Side-chain choices in a minibinder against a Holdemanella Mu transposase domain

A surface that mixes aromatic rings with charged groups and exposed backbone poses a double problem: a binder has to cover the rings while replacing the water it strips from their polar neighbours. The target here, a Mu transposase domain-containing protein from Holdemanella, presented such a surface across its helices and loops.

Target sequence: LYILSDFPFHIEYDHHYYSVPHIYYKQEVTLKASYFDIIICDSMNHLICTHKRAYKPYPKYITKEEHMPESHRYYYLENKMNAESYKSWAKSYGSNVYEFICKVIGTFRYEEQSYKSCNGILHMCKNNPKAFSDAAAKICLESHIYSYTDFKKMLTKLINEKKTNRSETLPEHKNIRGKSHYE

Starting binder sequence: SNLSPEERAERMEMLGFFRMYAGMFAEDDIADIRYKYGGDEQNPEMREEIRQVRERAARRVQLAHDRLFN

Here is the predicted structure of the unmutated complex.
Amino acid sequence: LYILSDFPFHIEYDHHYYSVPHIYYKQEVTLKASYFDIIICDSMNHLICTHKRAYKPYPKYITKEEHMPESHRYYYLENKMNAESYKSWAKSYGSNVYEFICKVIGTFRYEEQSYKSCNGILHMCKNNPKAFSDAAAKICLESHIYSYTDFKKMLTKLINEKKTNRSETLPEHKNIRGKSHYE
Amino acid sequence: SNLSPEERAERMEMLGFFRMYAGMFAEDDIADIRYKYGGDEQNPEMREEIRQVRERAARRVQLAHDRLFN
Repeated sequence: LYILSDFPFHIEYDHHYYSVPHIYYKQEVTLKASYFDIIICDSMNHLICTHKRAYKPYPKYITKEEHMPESHRYYYLENKMNAESYKSWAKSYGSNVYEFICKVIGTFRYEEQSYKSCNGILHMCKNNPKAFSDAAAKICLESHIYSYTDFKKMLTKLINEKKTNRSETLPEHKNIRGKSHYE
Repeated sequence: SNLSPEERAERMEMLGFFRMYAGMFAEDDIADIRYKYGGDEQNPEMREEIRQVRERAARRVQLAHDRLFN
């Protein structure tokens, strides 16, 4: 077997492209194929990585995300996601997060324009308890506000109320400062 | 706008990588569409779906360009 690792960090075998760790860029590698597996080794025959062998005419690109440079990962993942992906991801946080993401997408002329906002919202959901994220989305929906900034403000408010509610008093608001001015 | 030559070259490289990944996913979407239609290359519905994939990919790249240079 043969194969050179080249940009974009994939090598072709039987009409499919298999990713290789980017650190092997411009180095010679060997691809070994069996019925079930694609095995990629360096020039010294040390194992680099494996893939499950693909036979269907799609997908053509068999990519392990850890193979790409960290600086590329955001660009790769952004291109991987579409409106259905963001909606599906939103369902895991609750029905209000799902509906909120649908509304956010609908505020843009083209769905692609919403993806930066969707990604930001859902990463905030990932980093916080689901119940707070779903409640923040509900409040945004009830207020007819459909932006990343509005969601961030609402979620931050609810989190701050939890911190003061363990003292059993409801504080006055105005806990949003400085760092909430992203975007 | 006030990018140094080095900063501009770096952002051009980043755009190139973004365009490459956009192309990879577009190729996969197109392959899936062709499979769905049994490879009938003259099917007008298939051709329209493929055109839409390419148009969406082009919009992603333009948005990336705008973020990097505007």

The binder's first helix lay along a tyrosine-rich stretch that included target Y58, Y61, Y75 and Y76. Its second helix faced target E78 and the region from Y110 to K116. All structures and effects on binding were computed rather than measured, and are at best reasonable guesses. Each variant was made from the working design, the best one so far, and compared with it.

1. R56->H was predicted to render the binder far less sticky toward the target. In the second helix, binder R56 had rested against target E112, whereas the histidine variant could not be placed reliably. Histidine is shorter and mostly neutral, so it probably lacked the reach and charge that suited this acidic neighbour.

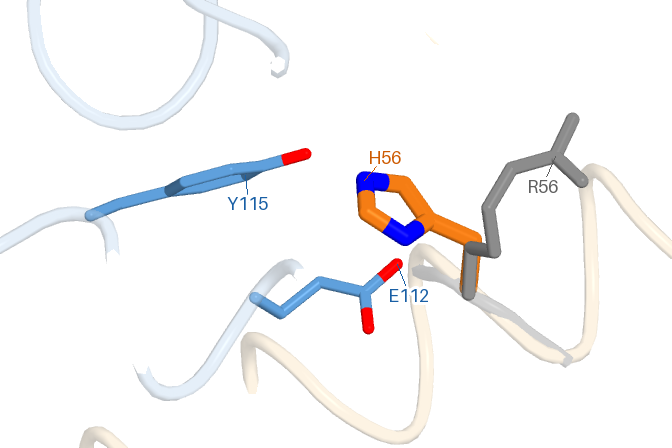
R56->H, overlaid on the earlier design's pose, with the old side chain in gray, the new one in orange and target E112 and Y115 in blue. Here and below, any dashes link polar atoms that lie close in one sampled model; some don't hold up in repeat predictions, and the text doesn't count them.

2. The R59->Q variant, modelled with the target, was seemingly a much weaker binder. One turn along from position 56, binder R59 had lain against target Y110 and formed a salt bridge with target E112. No dependable arrangement emerged with glutamine, which can donate hydrogen bonds but cannot form an ion pair. Loss of the charge was a plausible contributor.

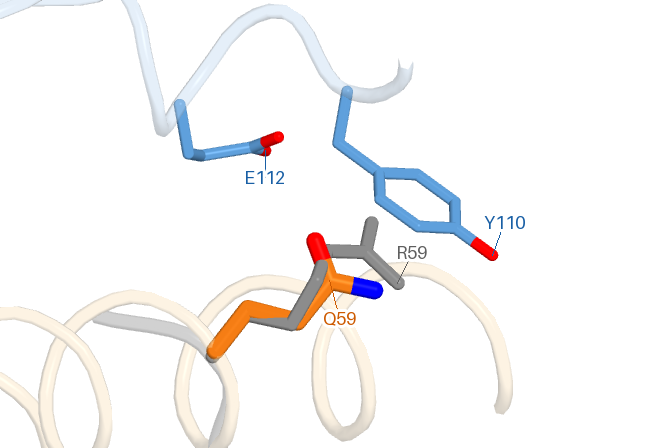
R59->Q beside target Y110 and E112.

3. In the R67->E variant, predicted recognition of the target was far poorer than in the working design. Near the end of the second helix, binder R67 had paired with target E78 and touched target K116. The variant's position was too uncertain to assign contacts, but reversing the charge may have set two carboxylates against each other.

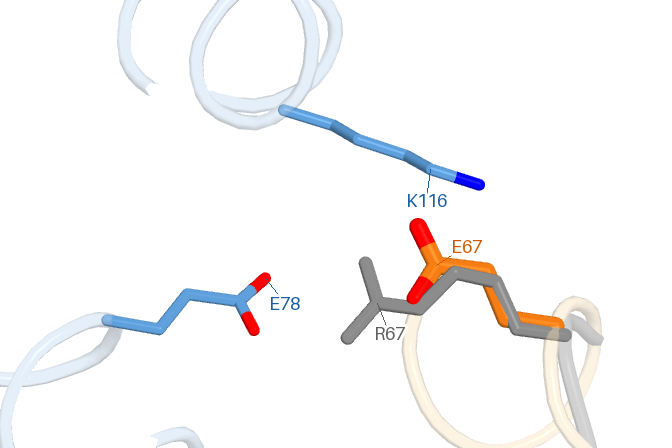
R67->E, superimposed on the earlier pose, with target E78 and K116.

4. The L63->P variant, built from the working design, was expected to be much the weaker binder. Binder L63 had nestled against target E112 and Q113, and with proline no convincing complex was found. Proline lacks the backbone amide hydrogen that a helix needs, so it probably distorted the second helix as well as removing the leucine's contacts.

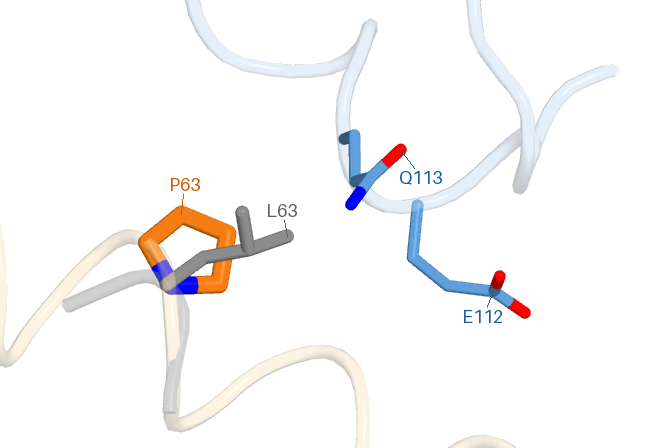
L63->P next to target E112 and Q113.

5. The computed binding call for Y21->V was a large loss. In the first helix, binder Y21 had hydrogen-bonded to target H72 and fitted against H72, Y76 and N79. The valine variant had no trustworthy placement. A short, branched side chain presumably could neither fill the ring's space nor replace its hydroxyl. The starting sequence remained the working design.

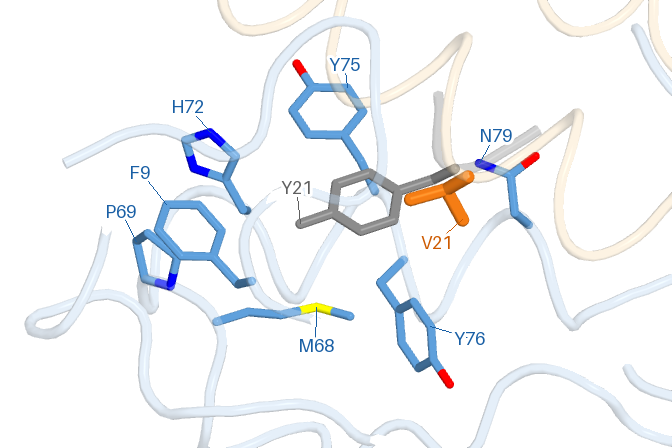
Y21->V among target residues including M68, H72, Y75, Y76 and N79.

6. D28->R made the binder less sticky in the prediction. Binder D28, in the first helix, had touched target P59 and Y61 and hydrogen-bonded to the backbone of K60 and Y61. Arginine bonded instead to the backbone of target K80. Binder F17 and M24 gained contacts, but F18 and E27 lost hydrogen bonds and D32 left target Y58. The target loop apparently suited a short polar side chain.

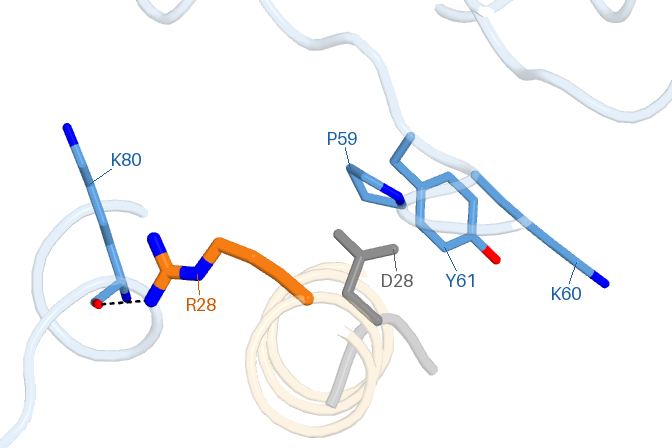
D28->R with target P59, K60, Y61 and K80.

7. Modelled in complex with the target, the D32->E variant was seemingly a stronger binder, and it became the working design. Late in the first helix, both the old and new side chains leaned on target Y58. The extra methylene may have let glutamate sit more comfortably against the ring, although the unchanged contacts did not explain the gain.

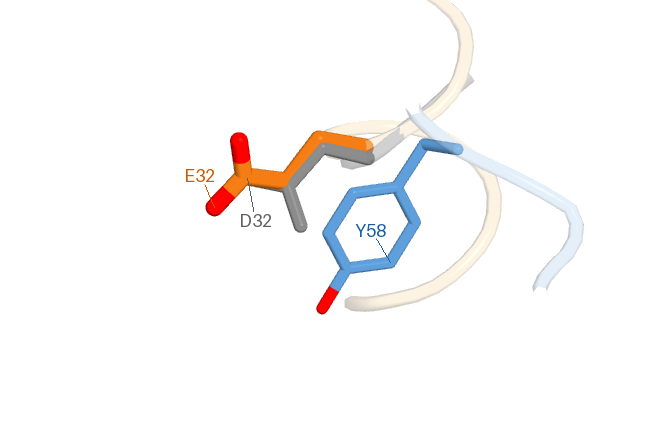
D32->E beside target Y58.

8. In the L63->H variant, computed recognition was poorer than in the working design. Where binder L63 had sat against target E112 and Q113, histidine only grazed them. Binder R56 also lost its contact with target E112, while R59 gained packing there. Together with the proline result, this suggested a preference for a nonpolar side chain that favors a helix.

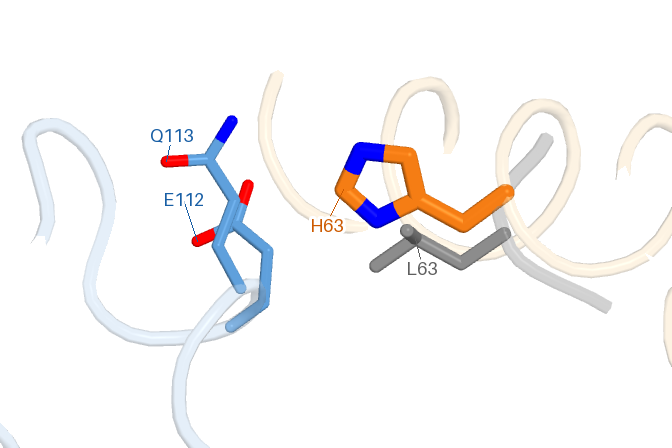
L63->H with target E112 and Q113.

9. The R59->F variant was built from the working design and was predicted to be the weaker binder. Phenylalanine kept the contact with target Y110 and lay against E112 and Q113, but the salt bridge was gone. Binder R60 gained a hydrogen bond to the backbone of target N79, while binder Y21 lost contact with target M68, Y75 and N79. The ring seemed to replace arginine's bulk without compensating for its charge.

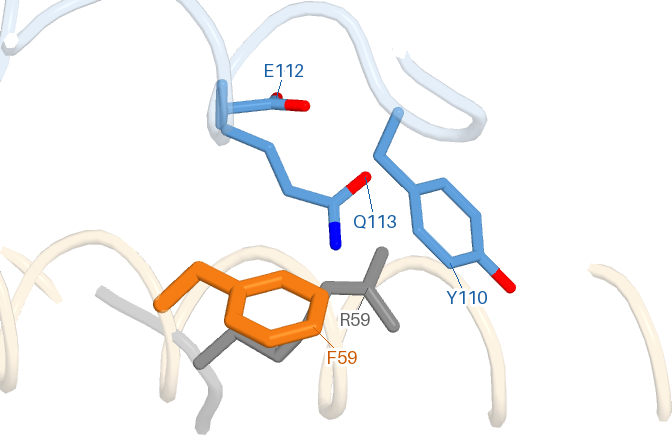
R59->F near target Y110, E112 and Q113.

10. The modelled binding call for R60->H was a large loss. From the second helix, binder R60 had hydrogen-bonded to the backbone of target E78 and M81 while touching N79, E112 and Y115. The histidine variant gave no reliable complex. Arginine's long chain and multiple donors probably spanned these two parts of the target as a compact ring could not.

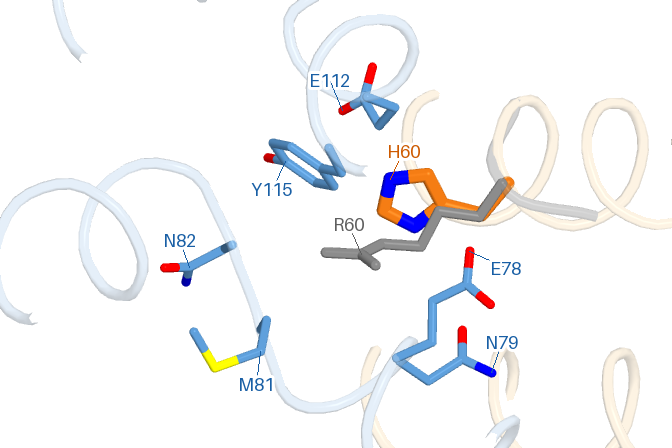
R60->H, laid onto the earlier pose, with target residues including E78, N79, M81, E112 and Y115.

11. R54->W was predicted to leave the binder far less sticky. Binder R54, in the second helix, had made no consistent contact with the target, and the tryptophan variant could not be positioned with confidence, so contacts offered no explanation. The bulky ring may have disturbed the binder's own structure.

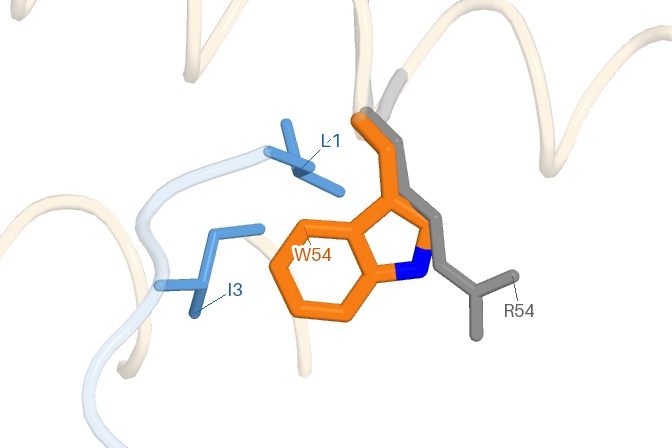
R54->W, overlaid on the earlier pose, with target L1 and I3.

12. The E27->Y variant, modelled with the target, appeared to be a weaker binder. In the first helix, binder E27 had both touched and hydrogen-bonded to target Y61. Tyrosine lay against target K60 and Y61 without that bond, and binder D28 gained a contact with K60. Added surface apparently did not repay the loss of a carboxylate beside a hydroxyl and a lysine.

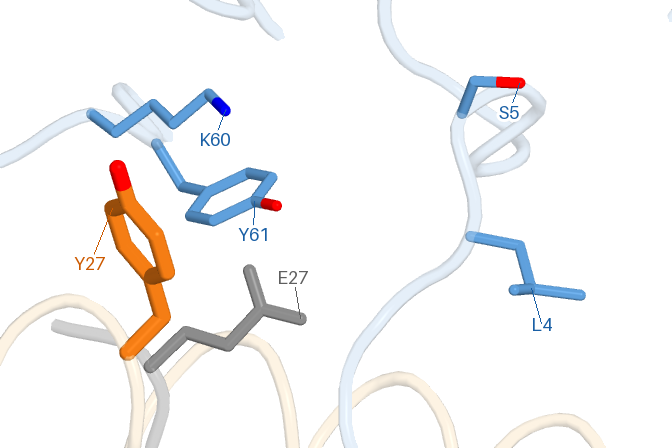
E27->Y with target L4, S5, K60 and Y61.

13. In the D28->N variant, predicted recognition was improved over the working design, and the substitution was carried forward alongside E32. Asparagine preserved the contacts with target P59 and Y61 and the hydrogen bonds to the backbone of K60 and Y61, while binder M24 gained a contact with target T63. Unlike arginine, it kept aspartate's size. An amide can both donate and accept hydrogen bonds and costs less to bury than a charge, which may explain the benefit.

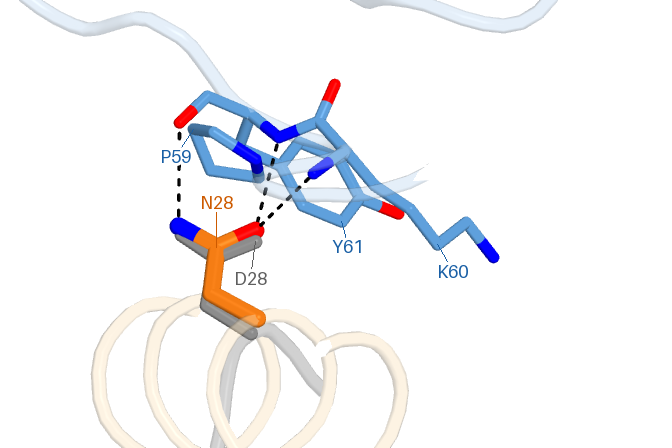
D28->N beside target P59, K60 and Y61.

14. Built from this working design, the A22->L variant was computed to be the weaker binder. Binder A22, in the first helix, had only brushed target N79, and leucine made fuller contact. However, binder Y21 lost its contact with N79, and binder F18 lost both its backbone hydrogen bond to N79 and its contact with target E78. Despite new interactions from binder M24 and R60, the larger side chain seemed to crowd out useful neighbours.

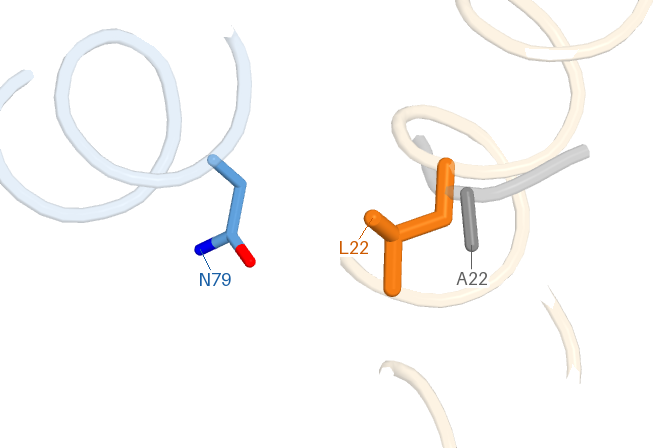
A22->L next to target N79.

15. The predicted binding call for F18->Q was a gain, and Q18 joined N28 and E32 in the working design. In the first helix, binder F18 had covered target Y75, E78 and N79, with a backbone hydrogen bond to N79. Glutamine still touched Y75 and hydrogen-bonded to both E78 and N79, probably satisfying these polar groups better than a ring had. Binder F17 also reached target Y75, although binder R67 lost its salt bridge with target E78.

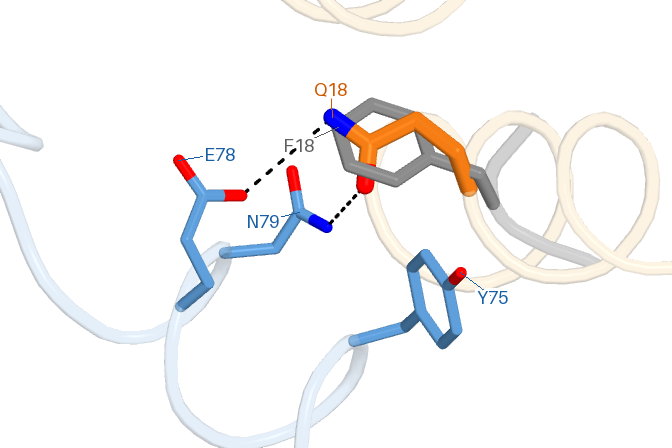
F18->Q with target Y75, E78 and N79.

16. M24->I left the modelled binder about as sticky as before, and methionine was retained. Binder M24, in the first helix, had touched target F7, Y61 and Y76, and isoleucine kept F7 and Y61. Binder Y21 meanwhile exchanged target M68 for F9. Either hydrophobic side chain seemed adequate for this aromatic patch.

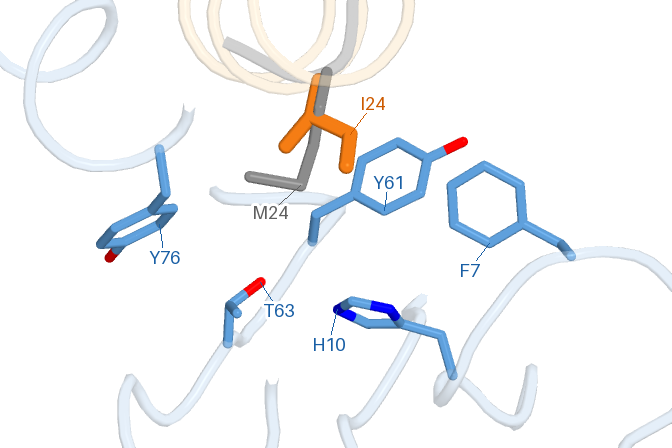
M24->I among target F7, H10, Y61, T63 and Y76.

17. The R60->A variant, modelled in complex, was seemingly a weaker binder. By now binder R60 formed a salt bridge with target E78 in addition to its backbone hydrogen bonds, whereas alanine scarcely reached target N79 and E112. Binder R67 recovered its bridge to E78 and R59 gained packing against E112, but binder R56 and L63 lost their contacts. As with histidine, the likely cost was the loss of arginine's reach and donors.

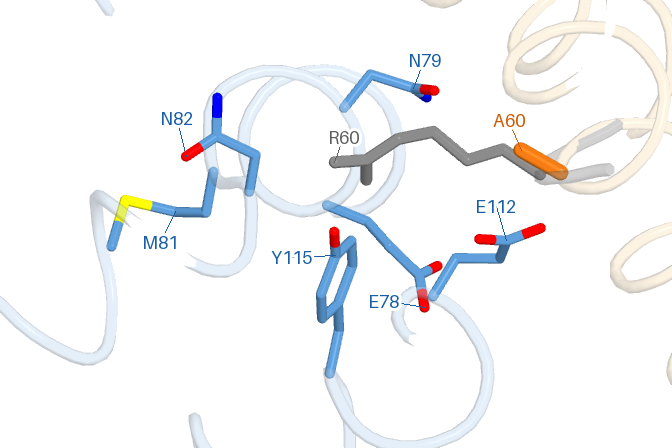
R60->A with target residues including E78, N79, M81, E112 and Y115.

The best design overall was F18->Q + D28->N + D32->E. It was predicted to bind far better than the starting design, and its interface was modelled with confidence.

Final binder sequence: SNLSPEERAERMEMLGFQRMYAGMFAENDIAEIRYKYGGDEQNPEMREEIRQVRERAARRVQLAHDRLFN

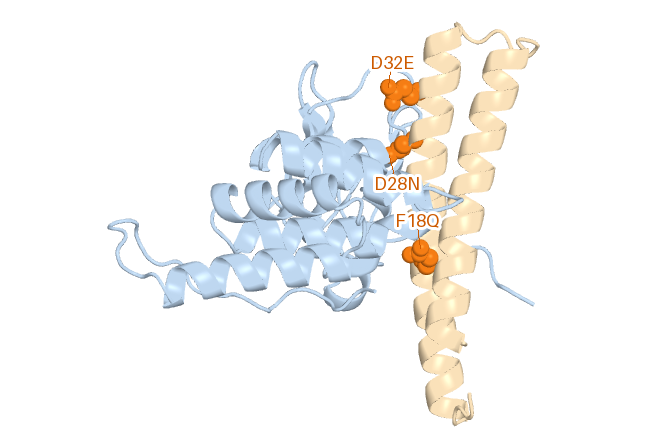
The whole final complex, with the target in pale blue, the binder in pale orange and the side chains that differ from the start as orange spheres.

On the binder's first helix, the predictions favored a tyrosine at 21 to fit among target H72, Y75 and Y76, and a hydrophobic methionine or isoleucine at 24. Polar positions flanked this centre: glutamine at 18 for target E78 and N79, glutamate at 27 for target K60 and Y61, and a short amide at 28 for the backbone of that loop. At 32, glutamate was preferred to aspartate against target Y58.

On the second helix, they favored arginines at 56, 59 and 60 around target E112 and E78, with binder R60 also bonding to the target's backbone, and leucine at 63. Arginine was preferred to glutamate at 67, although its salt bridge appeared dispensable. The predictions argued against shortening or neutralizing the central arginines, placing proline or histidine at 63, adding bulk at 22 or 28, and putting tryptophan at 54, even though that position had no steady contact with the target.